# Mutations in a minibinder modelled against a bacterial cupin

Target, a bacterial cupin: MAKVEIKKVEKPWGYELIWAKSQKYAGKILHINKGQKLSLQHHKVKEETILVFRGKIEFIYENKNTKKLETVILSEGEAHHIEPLHKHRMIAIEDSDLFEVSTPELDDVVRFEDSYGRAPGN

Starting binder: GLTRELAELMIAIFQAEIANNEALKRAAARRRRPGGPPTEEEREAARNIARLRRMLREFREFARRVLQ

Modelled complex:
């Protein structure tokens, strides 16, 4: 199974540190620079929980019953669960560090919106 | 918010990854030439152990503060 190396992955909004991976779980830290927006996305099978370790984020998520996008502010110590197939997005109100724990399907991402500087020819 | 159950899961994951890197370091040390310097594999495992221990300490303090 996967050998764990702590891997830093640079992103247009900050970076990820993948600090744990096994057949049963994965663990990441997300550093999100103030004002940056992550993709609006869902996962087909990956289930996750995010926890604000530092900072403050606007968490946008699909309400399971209404199918509408709702917004909540998550501050230090607050966490939100993300089920498969439910759309979600994060926007950093401040420089923020989040812990993510999840099932191990790290490539399981379907993006609906991506607001970053991957303009054509860039 | 953070629950005791989530905090315990996070701590267990940190501890498991520390143990994994300790095992990797020991395995790499057994392959080192007698009297030779630590291999890059040993040094990388040591760096990972240091990072993970620091993260675990910070997380325990954070969890204690927010779960009070």
């Amino acid at each position: 199974m996967a050998k764990v190396e702590i891997k830093k992955v640079e992103k247009p909004w900050g970076y990820e540190l993948i600090w744990a991976k096994s057949q049963k779980y994965a663990g990441k830290i997300l550093h999100i620079n103030k004002g940056q927006k992550l993709s609006l996305q869902h996962h087909k099978v990956k289930e996750e929980t995010i926890l604000v370790f530092r900072g403050k984020i606007e968490f946008i998520y699909e309400n399971k019953n209404t199918k509408k996008l709702e917004t909540v502010i998550l501050s230090e110590g607050e966490a939100h669960h993300i089920e498969p197939l439910h759309k979600h997005r994060m926007i950093a109100i401040e420089d923020s560090d989040l812990f993510e724990v999840s099932t191990p399907e790290l490539d399981d991402v379907v993006r609906f919106e991506d607001s970053y500087g991957r303009a054509p020819g860039n | 918010g953070l629950t005791r159950e989530l905090a315990e899961l996070m701590i267990a994951i940190f501890q498991a990854e520390i143990a994994n890197n300790e095992a990797l370091k020991r395995a790499a040390a057994r392959r080192r030439r007698p009297g030779g310097p630590p291999t890059e594999e040993e040094r990388e495992a040591a760096r990972n152990i240091a990072r993970l221990r620091r993260m675990l300490r910070e997380f325990r303090e954070f969890a204690r503060r927010v779960l009070q």

All structures described here are computed models of the complex, and all binding outcomes are predictions drawn from them rather than measurements.

## Polar positions on the two helices

The first design carries E17->Q in binder helix 1. In the starting binder, which serves as the initial template, E17 rests against target A20 and hydrogen-bonds to target Y25. With this mutation, binding is expected to decrease relative to the template. The variant cannot be placed reliably on the target, so its contacts are unknown. Glutamine keeps the size of glutamate and can still form hydrogen bonds, which suggests that the negative charge matters here.

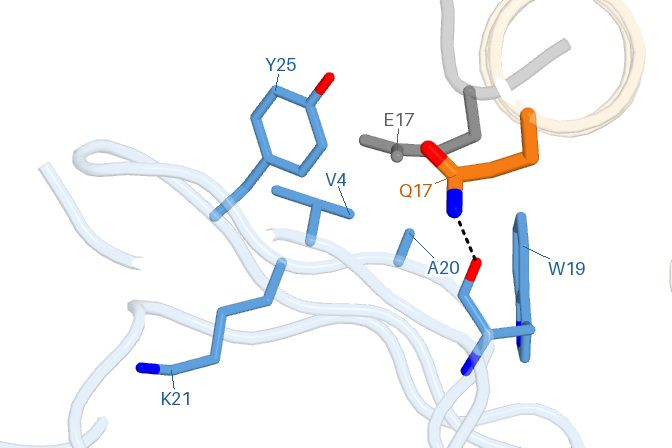
Binder mutation E17->Q, with the old side chain in gray, the new one in orange and target residues, including W19, A20 and Y25, in blue. In every panel, a dashed line is a polar contact in that particular model; the text goes by what most predictions agree on, which may be fewer bonds.

The next design combines A12->S in helix 1 with E44->Q in helix 2. Neither original residue has a persistent contact with the target. The predicted affinity conferred by A12->S + E44->Q far exceeds that of the template, and this design becomes the new template. Binder S12 makes no lasting contact either, whereas Q44 lies against target K3. Removing a negative charge near target E5 may relieve repulsion, although neither mutation is tested alone.

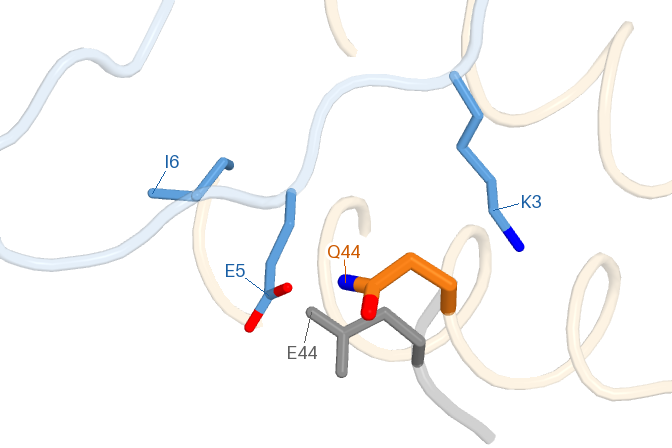
Binder mutation E44->Q beside target K3, E5 and I6.

N20->M + Q44->E replaces a helix 1 asparagine that only grazes target M1 and returns Q44, which contacts target K3, to glutamate. In silico, affinity declines sharply relative to the template. Binder M20 merely brushes target M1 and A2, while E44 sits close to the like charge of target E5. This agrees with a preference for a neutral residue at binder position 44, but the methionine may share responsibility.

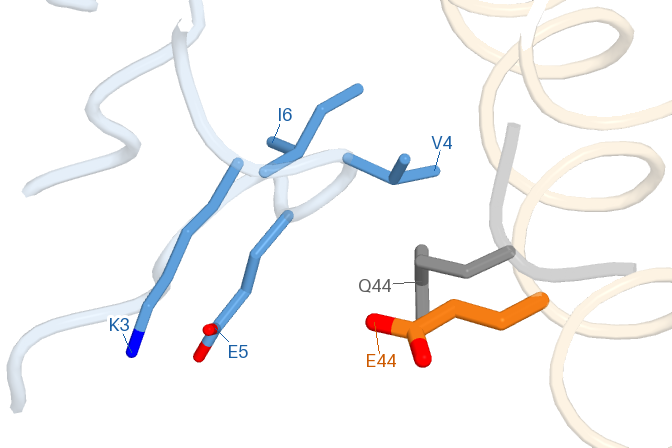
Binder mutation Q44->E beside target residues K3 to I6.

## The contact face of helix 2

M55->I alters a binder methionine that lies against W19 and I29 on the target's strands. Once this mutation is made, binding is expected to fall far below that of the template. Binder I55 keeps target I29 and contacts F99 in place of W19. That exchange need not be harmful in itself; the cause may instead be shape, since β-branched isoleucine adapts to a surface less readily than the long, flexible methionine.

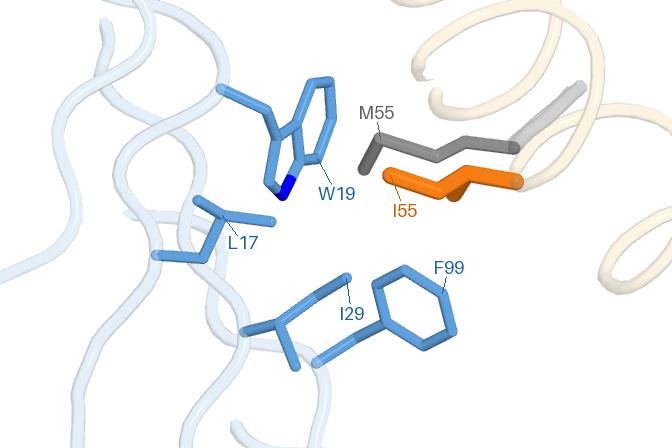
Binder mutation M55->I among target L17, W19, I29 and F99.

N48->R replaces a binder asparagine that hydrogen-bonds to the backbone of target V4 and touches target I6. The predicted affinity trails that of the template by a wide margin, and no dependable bound arrangement emerges. A short amide is well suited to pairing with exposed backbone, and arginine is probably too long to reproduce that geometry.

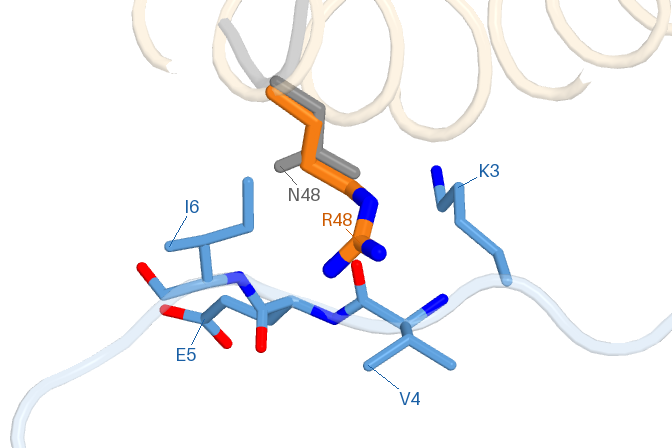
Binder mutation N48->R, overlaid on the template's pose, with target residues K3 to I6.

E41->D shortens a binder side chain that makes only glancing contact with target K3. In silico, affinity is on par with the template, which retains E41. Binder D41 settles against target A2. The charge is conserved and the original contact is marginal, which may be why the exchange matters little.

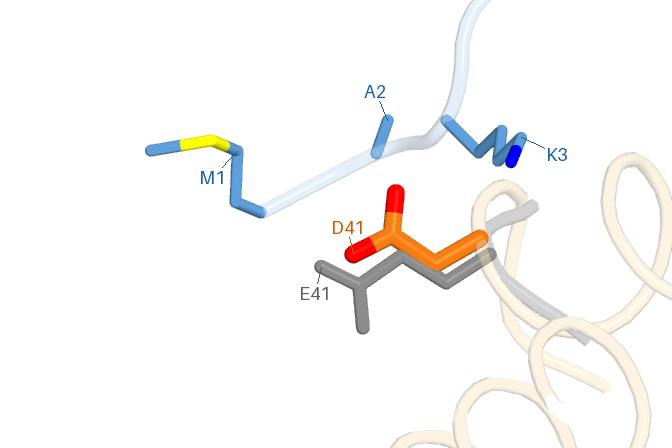
Binder mutation E41->D near target M1, A2 and K3.

E58->D makes the same substitution at a binder position that lightly touches target F53. Binding of this variant is expected to decrease greatly relative to the template, and its placement on the target is uncertain. The faint original contact does not explain so large a loss. Aspartate's lower helix propensity is one possible cause.

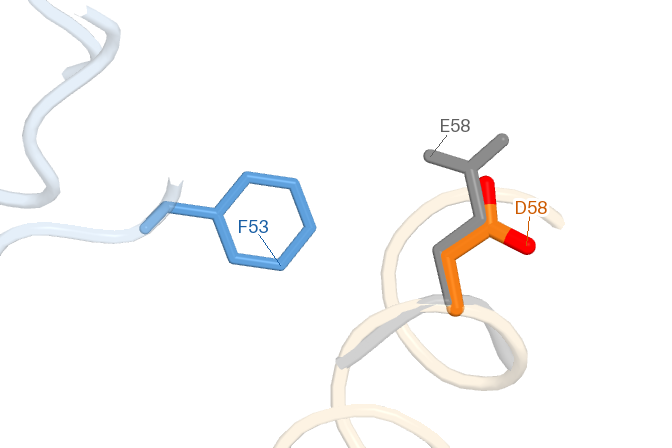
Binder mutation E58->D, overlaid on the template's pose, with target F53.

## Side chains facing the target's strands

F62->Y adds a hydroxyl to a binder ring that nestles against target L51, F53, E76 and G77. The computed affinity conferred by tyrosine falls far short of the template's. The models yield no reliable complex. The site plausibly fits phenylalanine closely, leaving the hydroxyl without room or without a hydrogen-bonding partner.

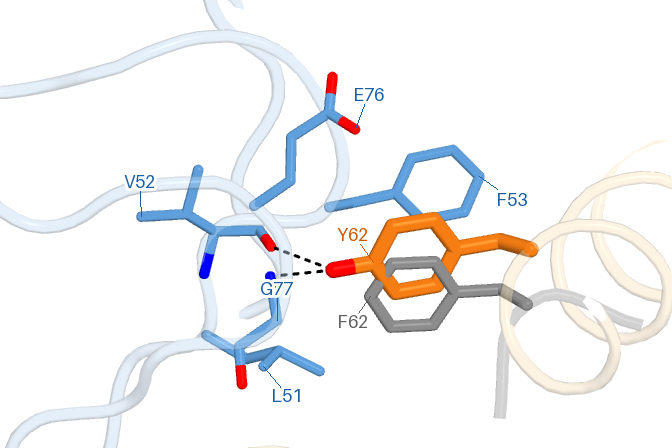
Binder mutation F62->Y with target L51, F53, E76 and G77.

I13->L changes the branching of a helix 1 side chain that sits against target W19 and Y25. In silico, the variant's affinity drops steeply relative to the template. Binder L13 touches the same aromatic residues, and binder E17 gains a contact with target W19, so the contacts alone do not account for the loss. Isoleucine may simply match the contour of these rings better.

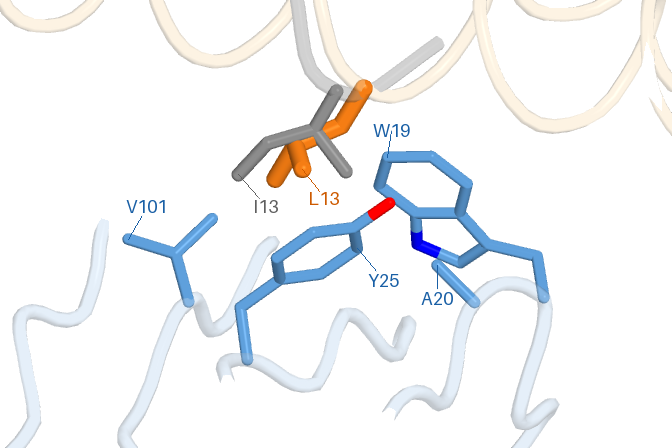
Binder mutation I13->L with target W19, A20, Y25 and V101.

R51->F replaces a helix 2 arginine that leans on target I6 and hydrogen-bonds to its backbone. With this mutation, binding is expected to increase, and the design becomes the template. Binder F51 covers target I6 and L17, nonpolar side chains that probably suit an aromatic ring better than a charged group.

Neighbouring binder residues also adjust. E17 gains a salt bridge to target K3, Q44 reaches target V4, and N48 now hydrogen-bonds to the backbone of target I6, perhaps compensating for the arginine's lost bond. Binder M55 no longer touches target W19, so that particular contact appears dispensable.

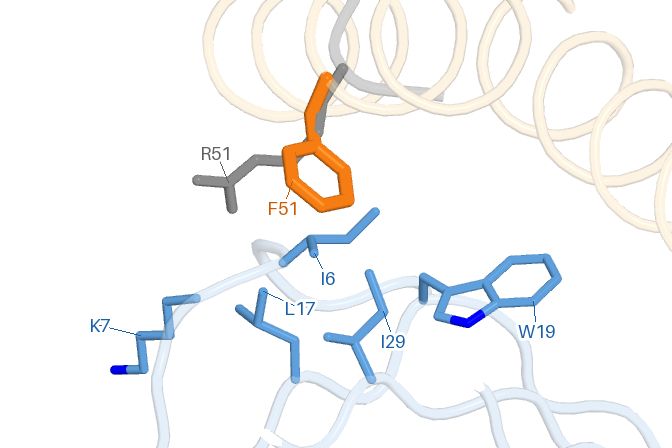
Binder mutation R51->F with target I6, L17, W19 and I29.

L52->E puts a charge at the adjacent binder position, where leucine contacts target I6 and W19. The predicted affinity lags far behind that of the new template. Binder E52 keeps only the contact with I6, and the interactions just gained by binder E17, Q44 and N48 disappear. A carboxylate is costly to bury against nonpolar groups, and it may also unsettle the nearby polar network.

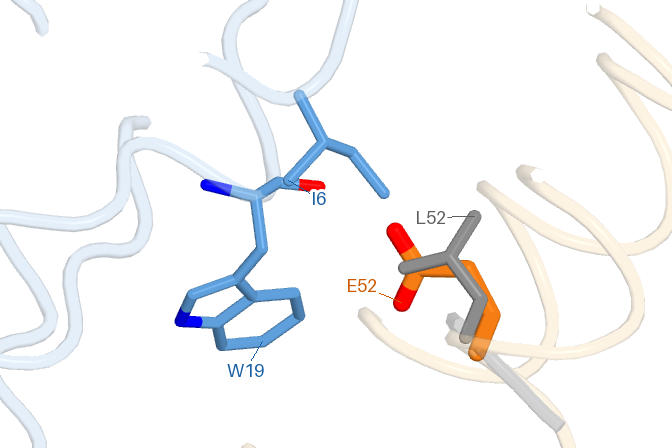
Binder mutation L52->E beside target I6 and W19.

L2->V lies in the binder's N-terminal loop, where leucine touches target L51 and forms a backbone-to-backbone hydrogen bond with target G77. In silico, affinity is about level with the template, which retains L2. Binder V2 preserves both interactions and also rests on G77, while binder L6 comes into contact with target L51. The tolerance may reflect a hydrogen bond that does not involve the side chain.

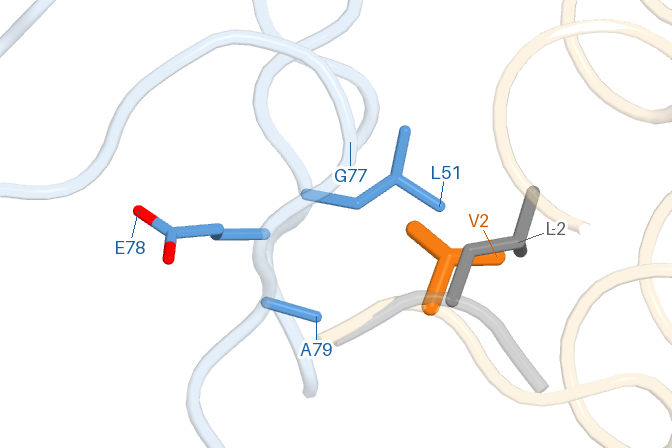
Binder mutation L2->V with target L51, G77, E78 and A79.

M10->V + F62->T alters both helices. Binder M10 contacts target W19, F99 and V101, and binder F62 occupies the patch formed by target L51, F53, E76 and G77. Together, the mutations are expected to weaken binding greatly relative to the template, and the bound geometry is left unresolved. Both replacements are smaller and β-branched, so they probably cover less nonpolar surface and support the helices less well. Their separate effects are unknown.

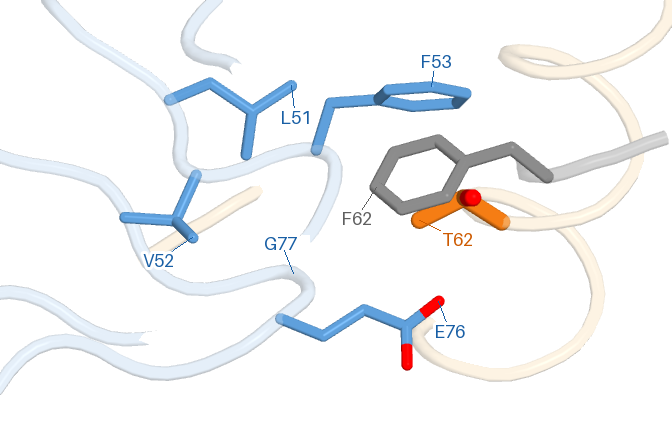
Binder mutation F62->T with target L51, F53, E76 and G77.

## Around the target's N-terminal segment and Y25

E17->I places a hydrophobic residue where the binder's glutamate pairs with target K3 and touches target A20. The modelled affinity conferred by isoleucine is far below that of the template, with no well-defined complex. Isoleucine cannot form the salt bridge, and taken with E17->Q, the result points to a need for the carboxylate.

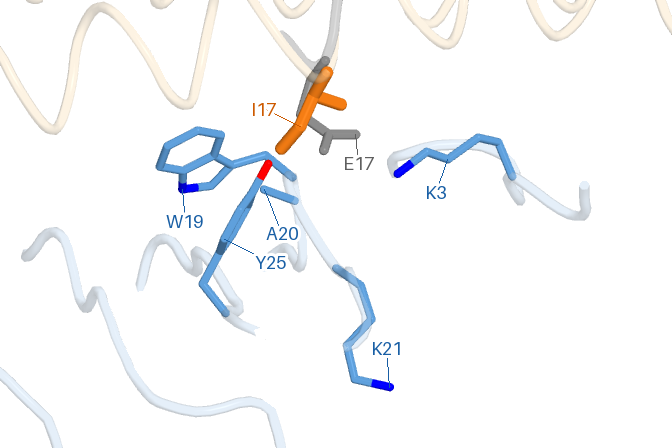
Binder mutation E17->I, overlaid on the template's pose, with target K3, W19, A20 and Y25.

N48->L replaces the binder asparagine that now hydrogen-bonds to the backbone of target V4 and I6 while resting against I6. In silico, affinity declines heavily relative to the template, and the variant has no trustworthy placement. Leucine is similar in size, but its side chain cannot hydrogen-bond. Alongside N48->R, this suggests that the position needs both a short reach and a polar group.

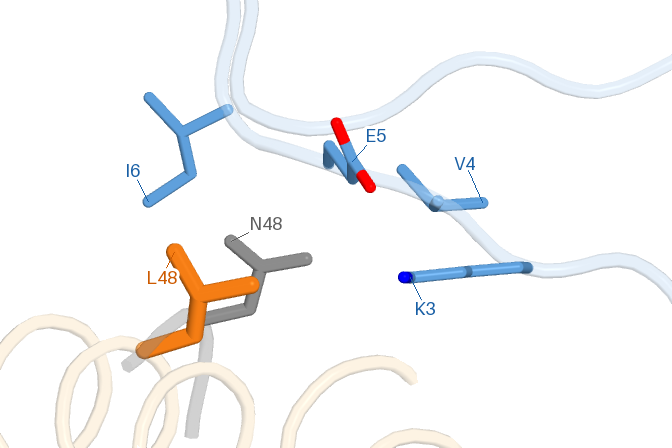
Binder mutation N48->L beside target residues K3 to I6.

I13->S + N21->D changes binder I13, which lies against target W19 and Y25, and binder N21, which skims target K3. Binding of this design is expected to be much weaker than that of the template. Its contacts cannot be assigned with confidence. Serine probably leaves the aromatic rings poorly covered, though a contribution from the aspartate cannot be excluded.

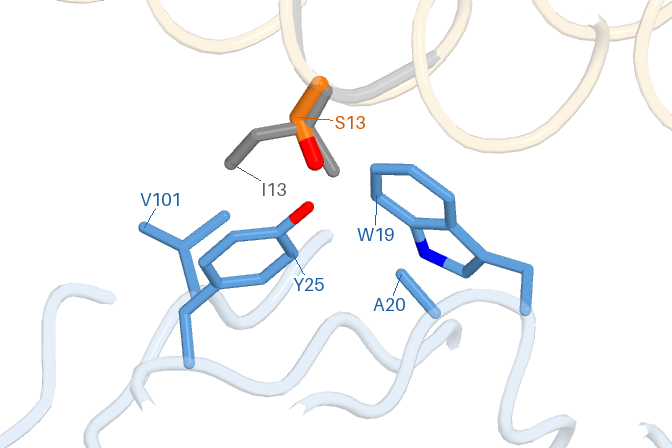
Binder mutation I13->S, overlaid on the template's pose, with target W19, A20, Y25 and V101.

N20->E introduces an acid at a helix 1 position that, in the current template, just brushes target K3. The predicted affinity exceeds that of the template, and the mutation is carried forward. Binder E20 lies along target K3 and forms a salt bridge with it, while binder Q44 loses its contact with target V4. Greater length and a negative charge likely turn a marginal contact into a useful one, with binder E17 and E20 sharing the same lysine.

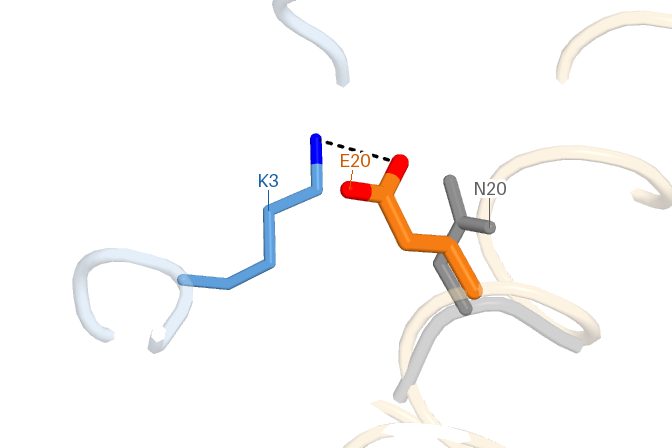
Binder mutation N20->E beside target K3.

I13->A + E17->F shrinks the binder residue touching target W19 and Y25 and puts a ring in place of the glutamate that contacts target K3 and A20. In silico, affinity falls far below that of the template, and the models settle on no convincing arrangement. The added ring apparently cannot offset the removal of both the isoleucine's bulk and the glutamate's charge, although the two mutations are not separated here.

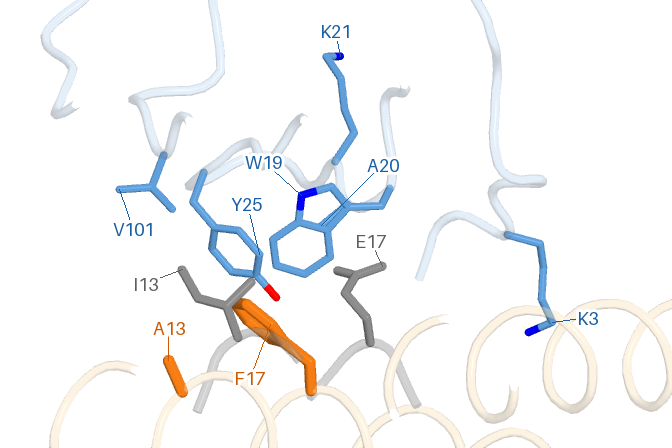
Binder mutations I13->A + E17->F with target K3, W19, A20 and Y25.

## The interface as a whole

The best design overall carries A12->S + N20->E + E44->Q + R51->F. It is predicted to bind far better than the starting binder, and its interface is modelled with confidence.

Final binder: GLTRELAELMISIFQAEIAENEALKRAAARRRRPGGPPTEEERQAARNIAFLRRMLREFREFARRVLQ

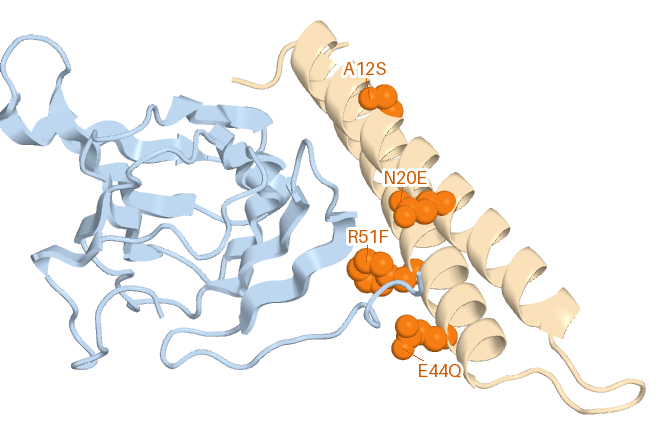
The whole final complex, with the target in pale blue, the binder in pale orange and the side chains that differ from the starting binder as orange spheres.

The predictions favor closely fitted hydrophobic side chains over the target's strands. On binder helix 1, M10, I13 and F14 gather around target W19 and extend to Y25, F99 and V101. On helix 2, F51 and L52 cover target I6, M55 and F59 meet target F99, and F62 lies against target L51 and F53. Shape appears to matter as much as hydrophobicity, since even I13->L, M55->I and F62->Y bring large predicted losses. At the rim, the backbone of binder residue 2 bonds to target G77 with either leucine or valine, and binder R65, which is not varied, pairs with target E76.

Along the target's N-terminal segment, the predictions favor matched polar groups on the binder: glutamates at 17 and 20 for target K3, asparagine at 48 for the backbone of target V4 and I6, and probably a neutral glutamine at 44 beside target E5. They disfavor removing the charge at binder position 17, replacing the amide at 48, burying an acid at 52, placing aspartate at 58 and, judging from the paired mutations, shrinking the central hydrophobic side chains.